Design review of an antibody Fv against Defensin-like protein 226

Target, Defensin-like protein 226 from Arabidopsis thaliana: KTKWGCDMNRPFPGKCGTNGKDTCISDIKKMPGAPKDLVVRCECSQRFVWKGYPPERLCKCQYDC

Starting Fv, with the heavy chain (HC) and light chain (LC) each numbered sequentially: VH: QVQLQQSGPRLVRPSQTLSLTCAISGDSVTGTRSLWSWIRQSPSRGLEWLGRTYYNTKWYDDYAVSVKSRITVNPDTSRNQFTLQLNSVTPEDTALYYCARLSPEGVSGPGSFDYWGQGTLVTVSS VL: QSALTQPASVSGSPGQSITISCTGTSSDIGSDDLVSWYQQHPDKAPKVLLYEVSERPSGVSSRFSGSKSGNTASLTISGLQAEDQADYHCSSVNDDERWVFGGGTKLTVL

Here is the predicted structure of the unmutated complex.
Amino acid sequence: KTKWGCDMNRPFPGKCGTNGKDTCISDIKKMPGAPKDLVVRCECSQRFVWKGYPPERLCKCQYDC
Amino acid sequence: QVQLQQSGPRLVRPSQTLSLTCAISGDSVTGTRSLWSWIRQSPSRGLEWLGRTYYNTKWYDDYAVSVKSRITVNPDTSRNQFTLQLNSVTPEDTALYYCARLSPEGVSGPGSFDYWGQGTLVTVSS
Amino acid sequence: QSALTQPASVSGSPGQSITISCTGTSSDIGSDDLVSWYQQHPDKAPKVLLYEVSERPSGVSSRFSGSKSGNTASLTISGLQAEDQADYHCSSVNDDERWVFGGGTKLTVL
Repeated sequence: KTKWGCDMNRPFPGKCGTNGKDTCISDIKKMPGAPKDLVVRCECSQRFVWKGYPPERLCKCQYDC
Repeated sequence: QVQLQQSGPRLVRPSQTLSLTCAISGDSVTGTRSLWSWIRQSPSRGLEWLGRTYYNTKWYDDYAVSVKSRITVNPDTSRNQFTLQLNSVTPEDTALYYCARLSPEGVSGPGSFDYWGQGTLVTVSS
Repeated sequence: QSALTQPASVSGSPGQSITISCTGTSSDIGSDDLVSWYQQHPDKAPKVLLYEVSERPSGVSSRFSGSKSGNTASLTISGLQAEDQADYHCSSVNDDERWVFGGGTKLTVL
């Protein structure tokens, strides 16, 4: 039984795309120090960037703590 | 690390131009993802963002609608500073003027005003 | 008038929690979750407490937290301390990509 109470919100380069949730899950799992069996649920949104800068995504993720 | 040092006159007559300078140390006026802003504060209007400039292969400028017809923010790369020019001032422009850096936390993003100048109280009066 | 509306003053006792609201139109709050909060002690420049609604810069106490629901953002200060007595300003990037500020809130610690 998993309780989704802890948050991890991180920006990454690039757009969410059509599979933004999965892209964010992959991003979080690739972070240095991430447990190999980490289970997260993520939502992706386009992050605001100033004109002239490349797009970014914001991964808002929850994990069991 | 980053410091913003303001200079300029504290008294300006109505209809004249208010000019202030913000000298930067610890960063560059062309610094990556750093935006350079002017913000003023008065008892009647609180904090009021006036405008900003930043460099990314070219200069990008924008200004608050309320002052857009009268304001210019000018970078000076050789002196590593940026200036505020506000034309045709009236007593309503009396305020404490700040320069500030807008810079992202972490990897990237829109940022926050993380370093502020010391402030310059400018009085517009005959 | 300020684009964002804050209460003019709030008060609390040491150890209590207080919340300061910040409300605007949908266009002034903007659609990108870019609300920031600044603390300003007398005769000092503002200092950022939170950005992007709820993110804390390095060195800012976890007693400061933020949230947003609809067009209202909130700053909560838990475990209120005497040094929290200050002015608090909210800001956002509006839909025209310009910064707007609230009118400010004076917090008194009794």

Every structure and every effect on binding described here is a computational prediction, not a measurement.

1. The starting Fv is the first template, and changing its LC from E to L at position 97 probably decreases predicted affinity. LC E97 lies against target F48, whereas the leucine meets target G52 in a different binding pose. A hydrophobic side chain might seem a natural partner for F48, but the model does not keep them together.

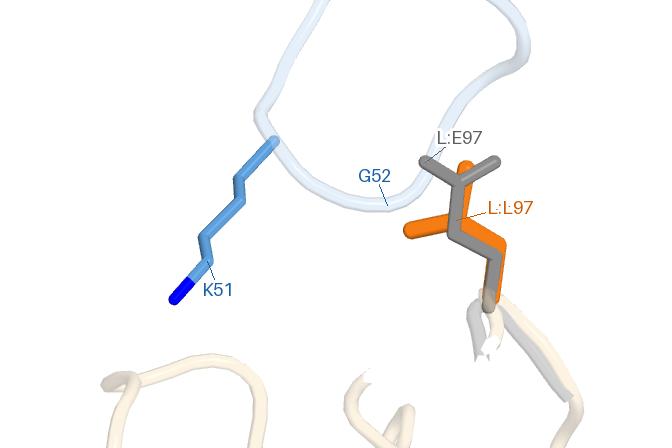
LC E to L at position 97 near target K51 and G52, with the old side chain gray, the new one orange and target residues blue. These views use one predicted model apiece and draw its polar contacts as dashes; only those that persist from model to model count as bonds in the text.

2. Substituting HC N to R at position 56 is predicted to destabilize the complex. The asparagine hydrogen-bonds to the backbone of target G52 and rests against target Y53; with arginine, the Fv cannot be placed reliably. The short amide may suit this loop better in the starting Fv, which remains the template.

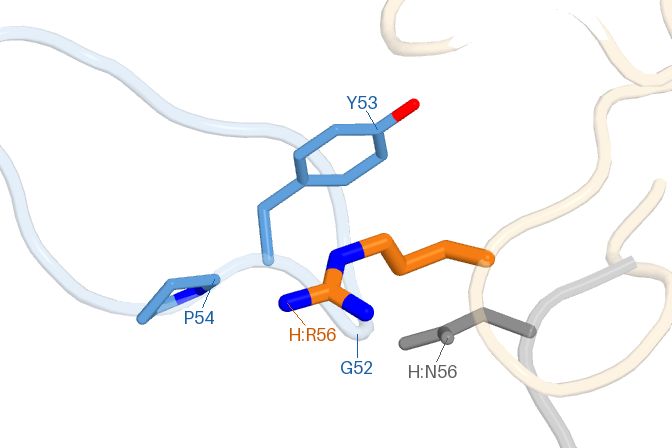
HC N to R at position 56, with target G52, Y53 and P54.

3. With HC S to G at position 108, predicted affinity probably decreases. The serine only grazes target R47, and glycine has no consistent partner. The cost may lie in rearrangement nearby: target R47 trades its salt bridge with LC E52 for one with HC E105 and comes near the like-charged HC R33. Packing on target F48 and K51 is also reduced, and the substitution is dropped.

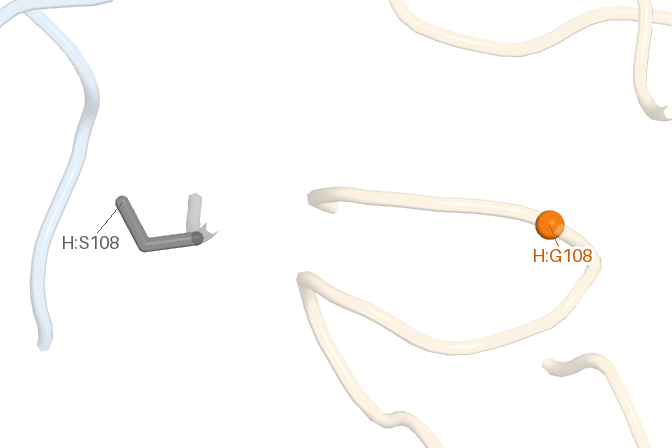
HC S to G at position 108, with no target residue close enough to draw.

4. This design combines HC N to R at position 56, HC S to G at position 108 and LC E to Q at position 97, and predicted affinity is about unchanged. LC Q97 keeps the contact with target F48, adds W50 and hydrogen-bonds to the backbone of V49 and K51. HC R56 lies against target G52 and Y53 without the asparagine's hydrogen bond, and HC G108 stays unengaged. The glutamine may offset substitutions that fare poorly alone, but the template stays as it is.

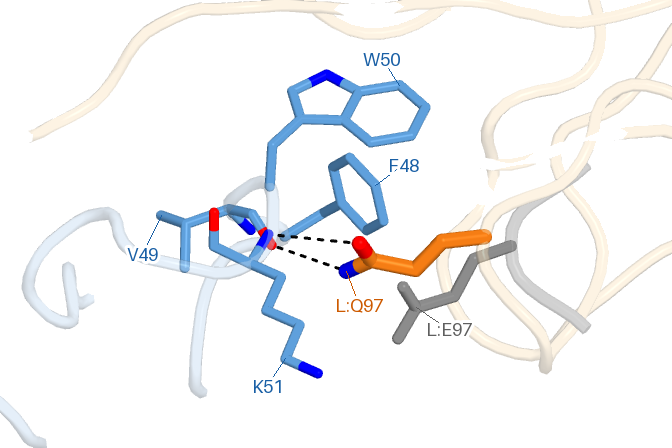
LC E to Q at position 97, with target F48, V49, W50 and K51.

5. LC E to D at position 97 is predicted to destabilize the complex severely. Where glutamate reaches target F48, aspartate leaves no dependable binding pose. The charge is the same, so the loss of one methylene, and the reach it provides, is the likely cause.

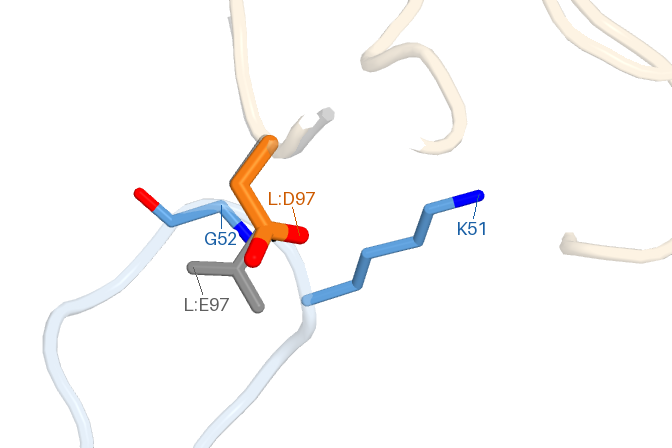
LC E to D at position 97, with target K51 and G52.

6. Combining HC N to R at position 56, HC E to T at position 105 and LC E to Q at position 97 increases predicted affinity. LC Q97 again adds packing on target W50 and hydrogen bonds to the V49 and K51 backbone; an amide can both donate and accept, whereas a charged carboxylate only accepts. HC R56 covers target G52 and Y53, HC T105 brushes target R47 as the glutamate does, and HC R52 now meets target W50. No single substitution can take the credit, and all three enter the new template.

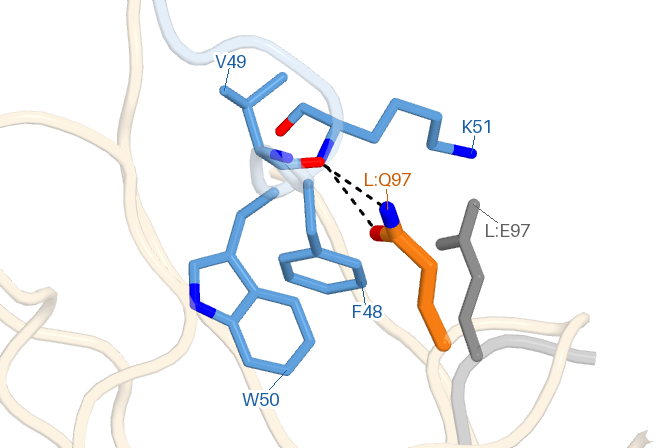
LC E to Q at position 97 beside target F48, V49, W50 and K51.

7. HC S to I at position 108 leaves predicted affinity about the same. In this template the serine is well engaged, touching target V49, Y53 and E56 and hydrogen-bonding with W50, P54 and E56, mostly through its own backbone. Isoleucine merely skims target R47 and F48. The contacts do not explain why so much can be lost without cost. Serine stays in the template.

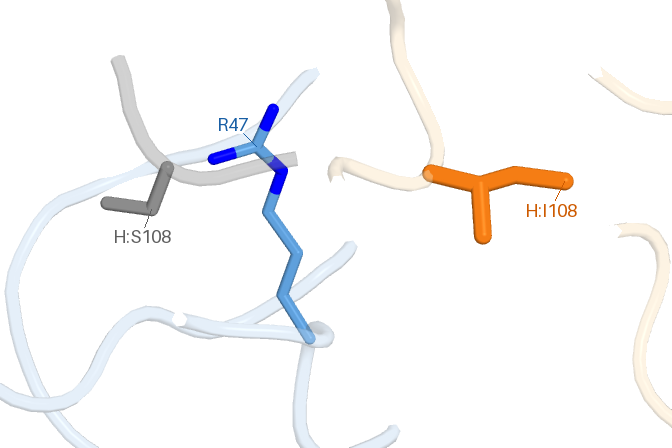
HC S to I at position 108, with target R47.

8. Predicted affinity decreases sharply with LC Q to I at position 97. Glutamine's packing and hydrogen bonds along target F48 to K51 give way to a complex with no reliable arrangement. Isoleucine is shorter, branched near the backbone and nonpolar. Together with leucine and aspartate, it suggests that this position needs both length and a polar tip.

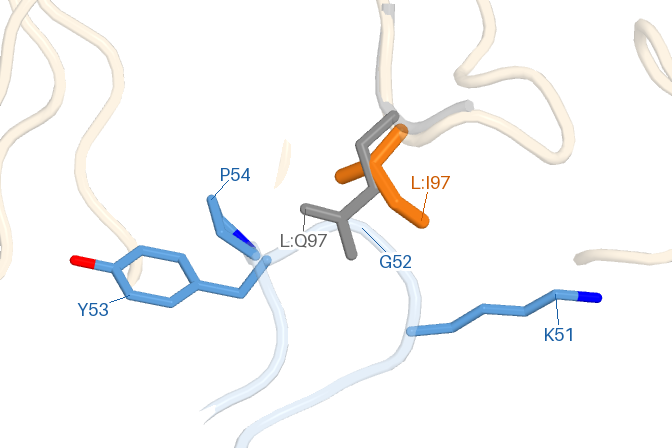
LC Q to I at position 97, with target K51, G52, Y53 and P54.

9. HC V to Y at position 107 is predicted to stabilize the complex slightly. Valine touches target P54 in the loop, while tyrosine reaches strand residues F12, P13 and E56 and hydrogen-bonds to E56 through its backbone. The larger ring plausibly helps by extending the interface onto these strands. This design becomes the template.

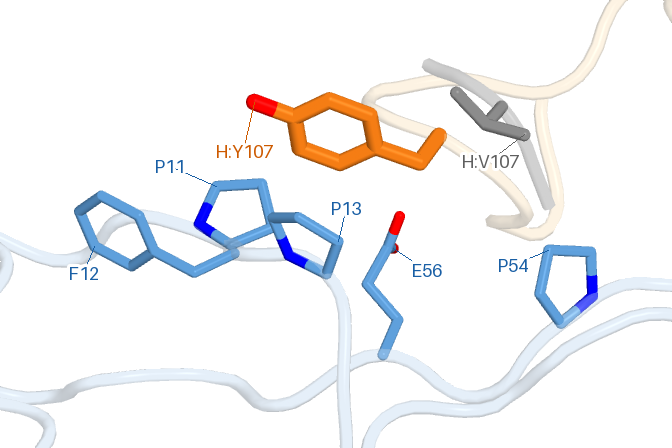
HC V to Y at position 107, with target P11, F12, P13, P54 and E56.

10. On this template, HC S to G at position 108 slightly increases predicted affinity and is carried forward. Serine's contacts with target V49, Y53 and P54 disappear, but the backbone hydrogen bonds to target W50 and E56 remain. Glycine may let the main chain make those bonds with less strain. In design 3 this position has no such bonds, which could explain the different result.

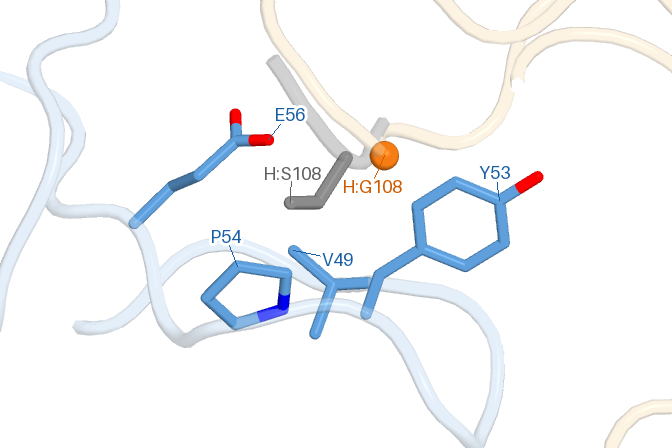
HC S to G at position 108, with target V49, Y53, P54 and E56.

11. Reverting HC R to N at position 56 has little effect on predicted affinity. Asparagine restores the hydrogen bond to the backbone of target G52 in place of arginine's packing there, and both residues touch target Y53. The template keeps arginine, although it appears dispensable in this setting.

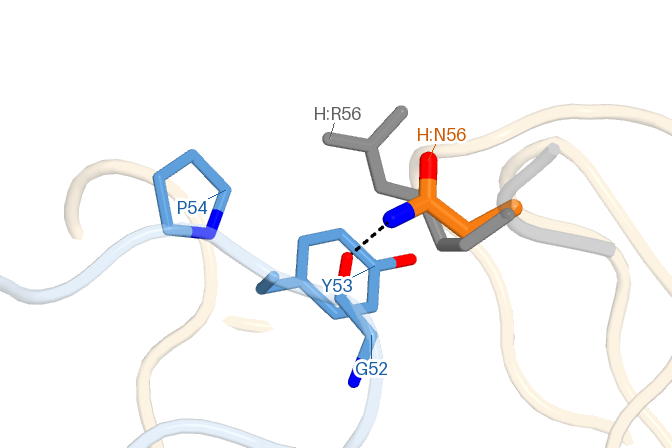
HC R to N at position 56, with target G52, Y53 and P54.

12. Together, HC P to L at position 104, LC S to A at position 31 and LC N to D at position 94 are predicted to destabilize the complex greatly. HC P104 sits against target W50 in the template, while neither LC residue makes a lasting target contact. The new design has no trustworthy pose. Losing proline's rigidity may disturb CDR-H3, but indirect effects of the LC substitutions cannot be excluded.

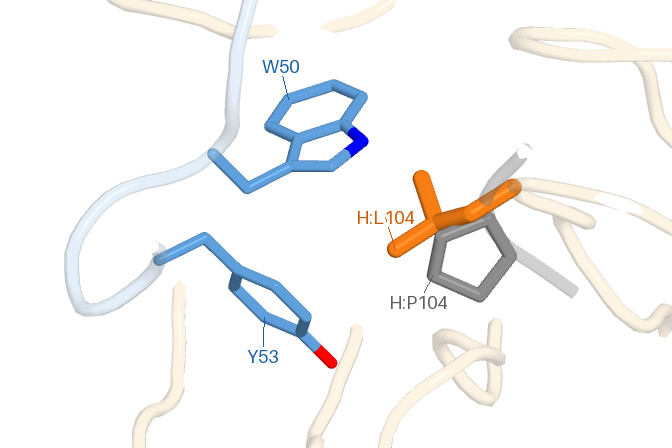
HC P to L at position 104, with target W50 and Y53.

13. LC D to Y at position 33 probably decreases predicted affinity. Aspartate forms a salt bridge with target K60; tyrosine instead lies against target R47 and F48 and hydrogen-bonds to the F48 backbone. The added contacts apparently fail to repay the lost charge pair, and aspartate is retained.

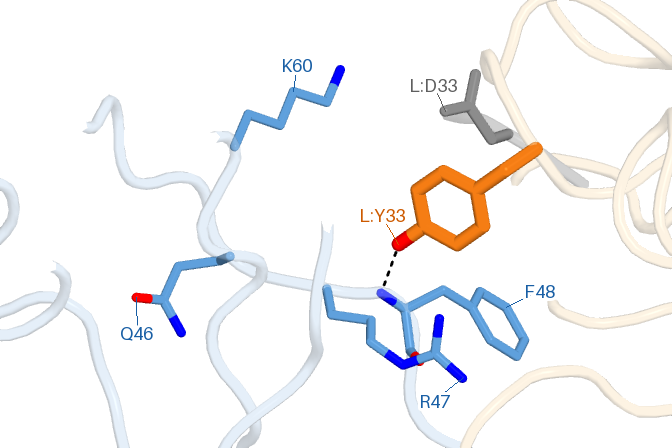
LC D to Y at position 33, with target Q46, R47, F48 and K60.

14. When the HC changes from P to Y at position 104, predicted affinity decreases. Packing on target W50 is exchanged for a hydrogen bond to target E56, and neighboring HC T105 loses the hydrogen bonds it makes to target R47 in the template. New contacts from HC Y107 to target R10 and P11 do not compensate. Proline may serve both to cover W50 and to shape CDR-H3.

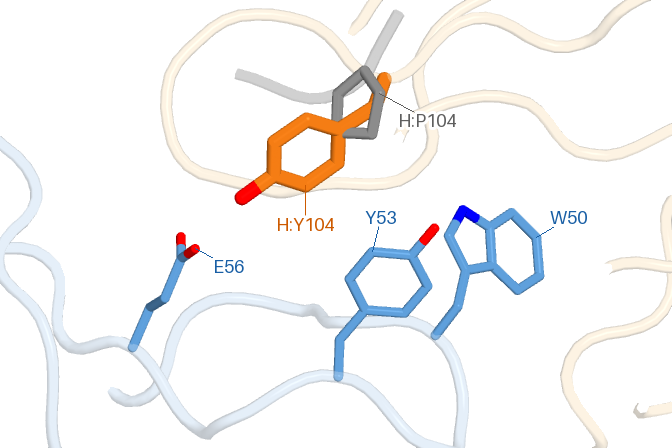
HC P to Y at position 104, with target W50, Y53 and E56.

15. This design changes the HC by T to W at position 32, R to F at position 33 and G to Q at position 106, and predicted affinity decreases steeply. In the template, the HC T32 backbone hydrogen-bonds to target Y53, HC R33 grazes the same residue, and HC G106 lightly touches target P11, R47 and E56. No convincing pose survives the substitutions. Added bulk or lost loop flexibility could be responsible, but their effects cannot be separated.

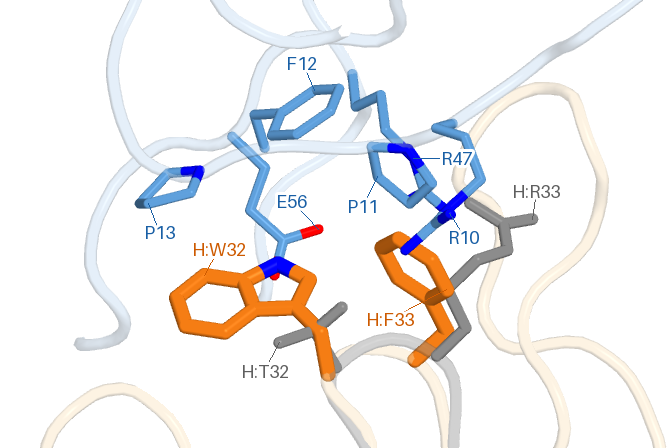
HC T to W at position 32 and R to F at position 33, with target R10, P11, F12, P13, R47 and E56.

16. The HC substitutions R to N at position 56, L to G at position 102 and Y to F at position 107 are together predicted to destabilize the complex. HC N56 regains its bond to target G52, and HC F107 still meets target F12 and E56 but lacks the backbone hydrogen bond to E56. Glycine removes the leucine's contact with target W50. Since the reversion at HC 56 is neutral alone, suspicion falls on the gap beside W50 or the altered fit at HC 107.

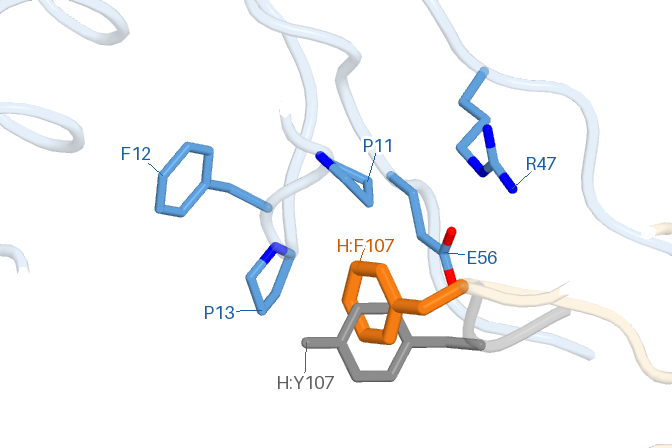
HC Y to F at position 107, with target P11, F12, P13, R47 and E56.

17. Predicted affinity decreases with HC G to E at position 108. Glutamate adds packing on target V49, Y53, P54 and E56, but brings its negative charge close to that of E56. The backbone hydrogen bonds from HC 108 and G109 to target W50 are lost, as is that from HC Y107 to target E56. Because isoleucine is tolerated in design 7, repulsion seems a likelier cause than size alone.

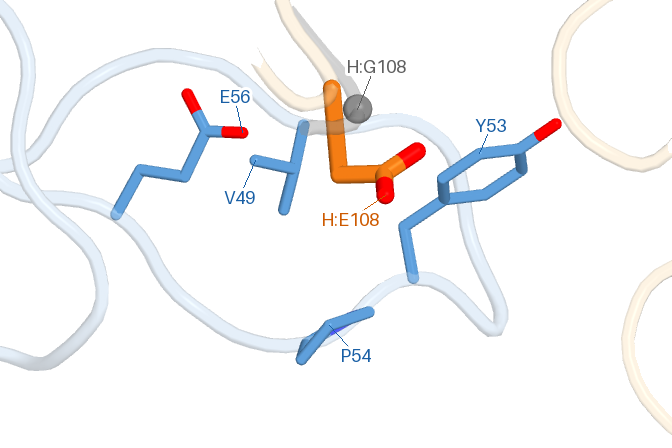
HC G to E at position 108, with target V49, Y53, P54 and E56.

18. HC Y to E at position 60 is predicted to destabilize the complex strongly. The tyrosine rests against target K51 and G52, and with glutamate the model finds no reliable binding mode. Although a nearby lysine might seem to invite an acid, the broad surface of the ring appears to matter more.

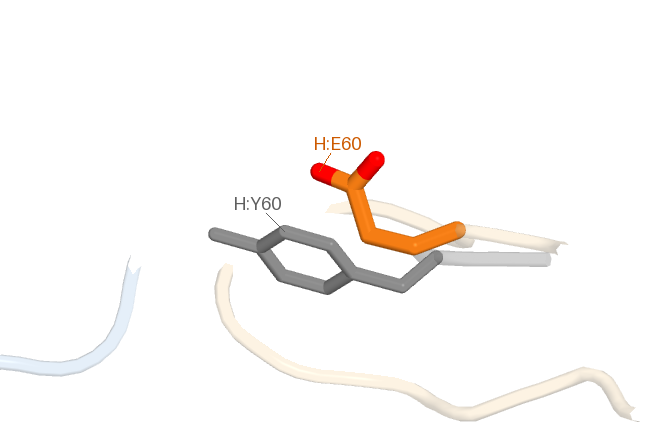
HC Y to E at position 60, with no target residue close enough to draw.

19. Reverting LC Q to E at position 97 leaves predicted affinity essentially unchanged. Glutamate lies against target F48 and K51 without glutamine's hydrogen bonds to the target backbone. Those bonds therefore seem unnecessary in this template, perhaps because attraction to K51 compensates. Glutamine is kept.

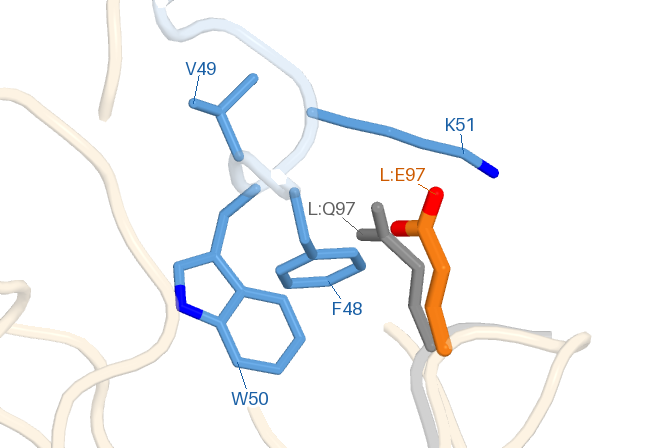
LC Q to E at position 97, with target F48, V49, W50 and K51.

The best design overall is design 10: VH: QVQLQQSGPRLVRPSQTLSLTCAISGDSVTGTRSLWSWIRQSPSRGLEWLGRTYYRTKWYDDYAVSVKSRITVNPDTSRNQFTLQLNSVTPEDTALYYCARLSPTGYGGPGSFDYWGQGTLVTVSS VL: QSALTQPASVSGSPGQSITISCTGTSSDIGSDDLVSWYQQHPDKAPKVLLYEVSERPSGVSSRFSGSKSGNTASLTISGLQAEDQADYHCSSVNDDQRWVFGGGTKLTVL

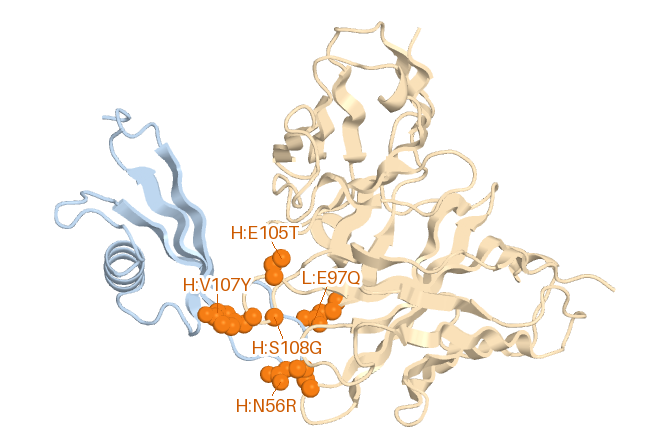
The whole final complex, with the target pale blue, the binder pale orange and side chains that differ from the start as orange spheres.

This design carries N to R at position 56, E to T at position 105, V to Y at position 107 and S to G at position 108 in the HC, with E to Q at position 97 in the LC. Its predicted affinity is far higher than that of the starting Fv, although the interface is modelled with only moderate confidence.

The predictions favor a binder that encloses the target loop from R47 to P54. Target W50 is surrounded by HC L35, R52, L102 and P104 and by LC V93, Q97 and W99, while target F48 meets HC P110 and LC L34, V93 and Q97. The main chain of HC 108 to 110 hydrogen-bonds to target W50, and once it does, glycine is slightly preferred at HC 108. Tyrosine is favored at HC 60, against target K51 and G52, and modestly at HC 107, against target F12 and P13. LC 97 calls for a long polar side chain, either glutamine or glutamate, and HC 56 accepts asparagine or arginine in the final setting. Acidic LC D33 and E52 pair with target K60 and R47, respectively, although only D33 is tested by substitution.

The predictions disfavor short or aliphatic residues at LC 97, glutamate at HC 60 or 108, replacing the proline at HC 104, and probably trading the LC D33 salt bridge for aromatic packing. Bulky substitutions at HC 32, 33 and 106 and glycine at HC 102 are also suspect, though they are tried only in combinations. Extra contacts do not reliably increase predicted affinity against this target, and a substitution that fares poorly on one template can merit another try once its neighbors change.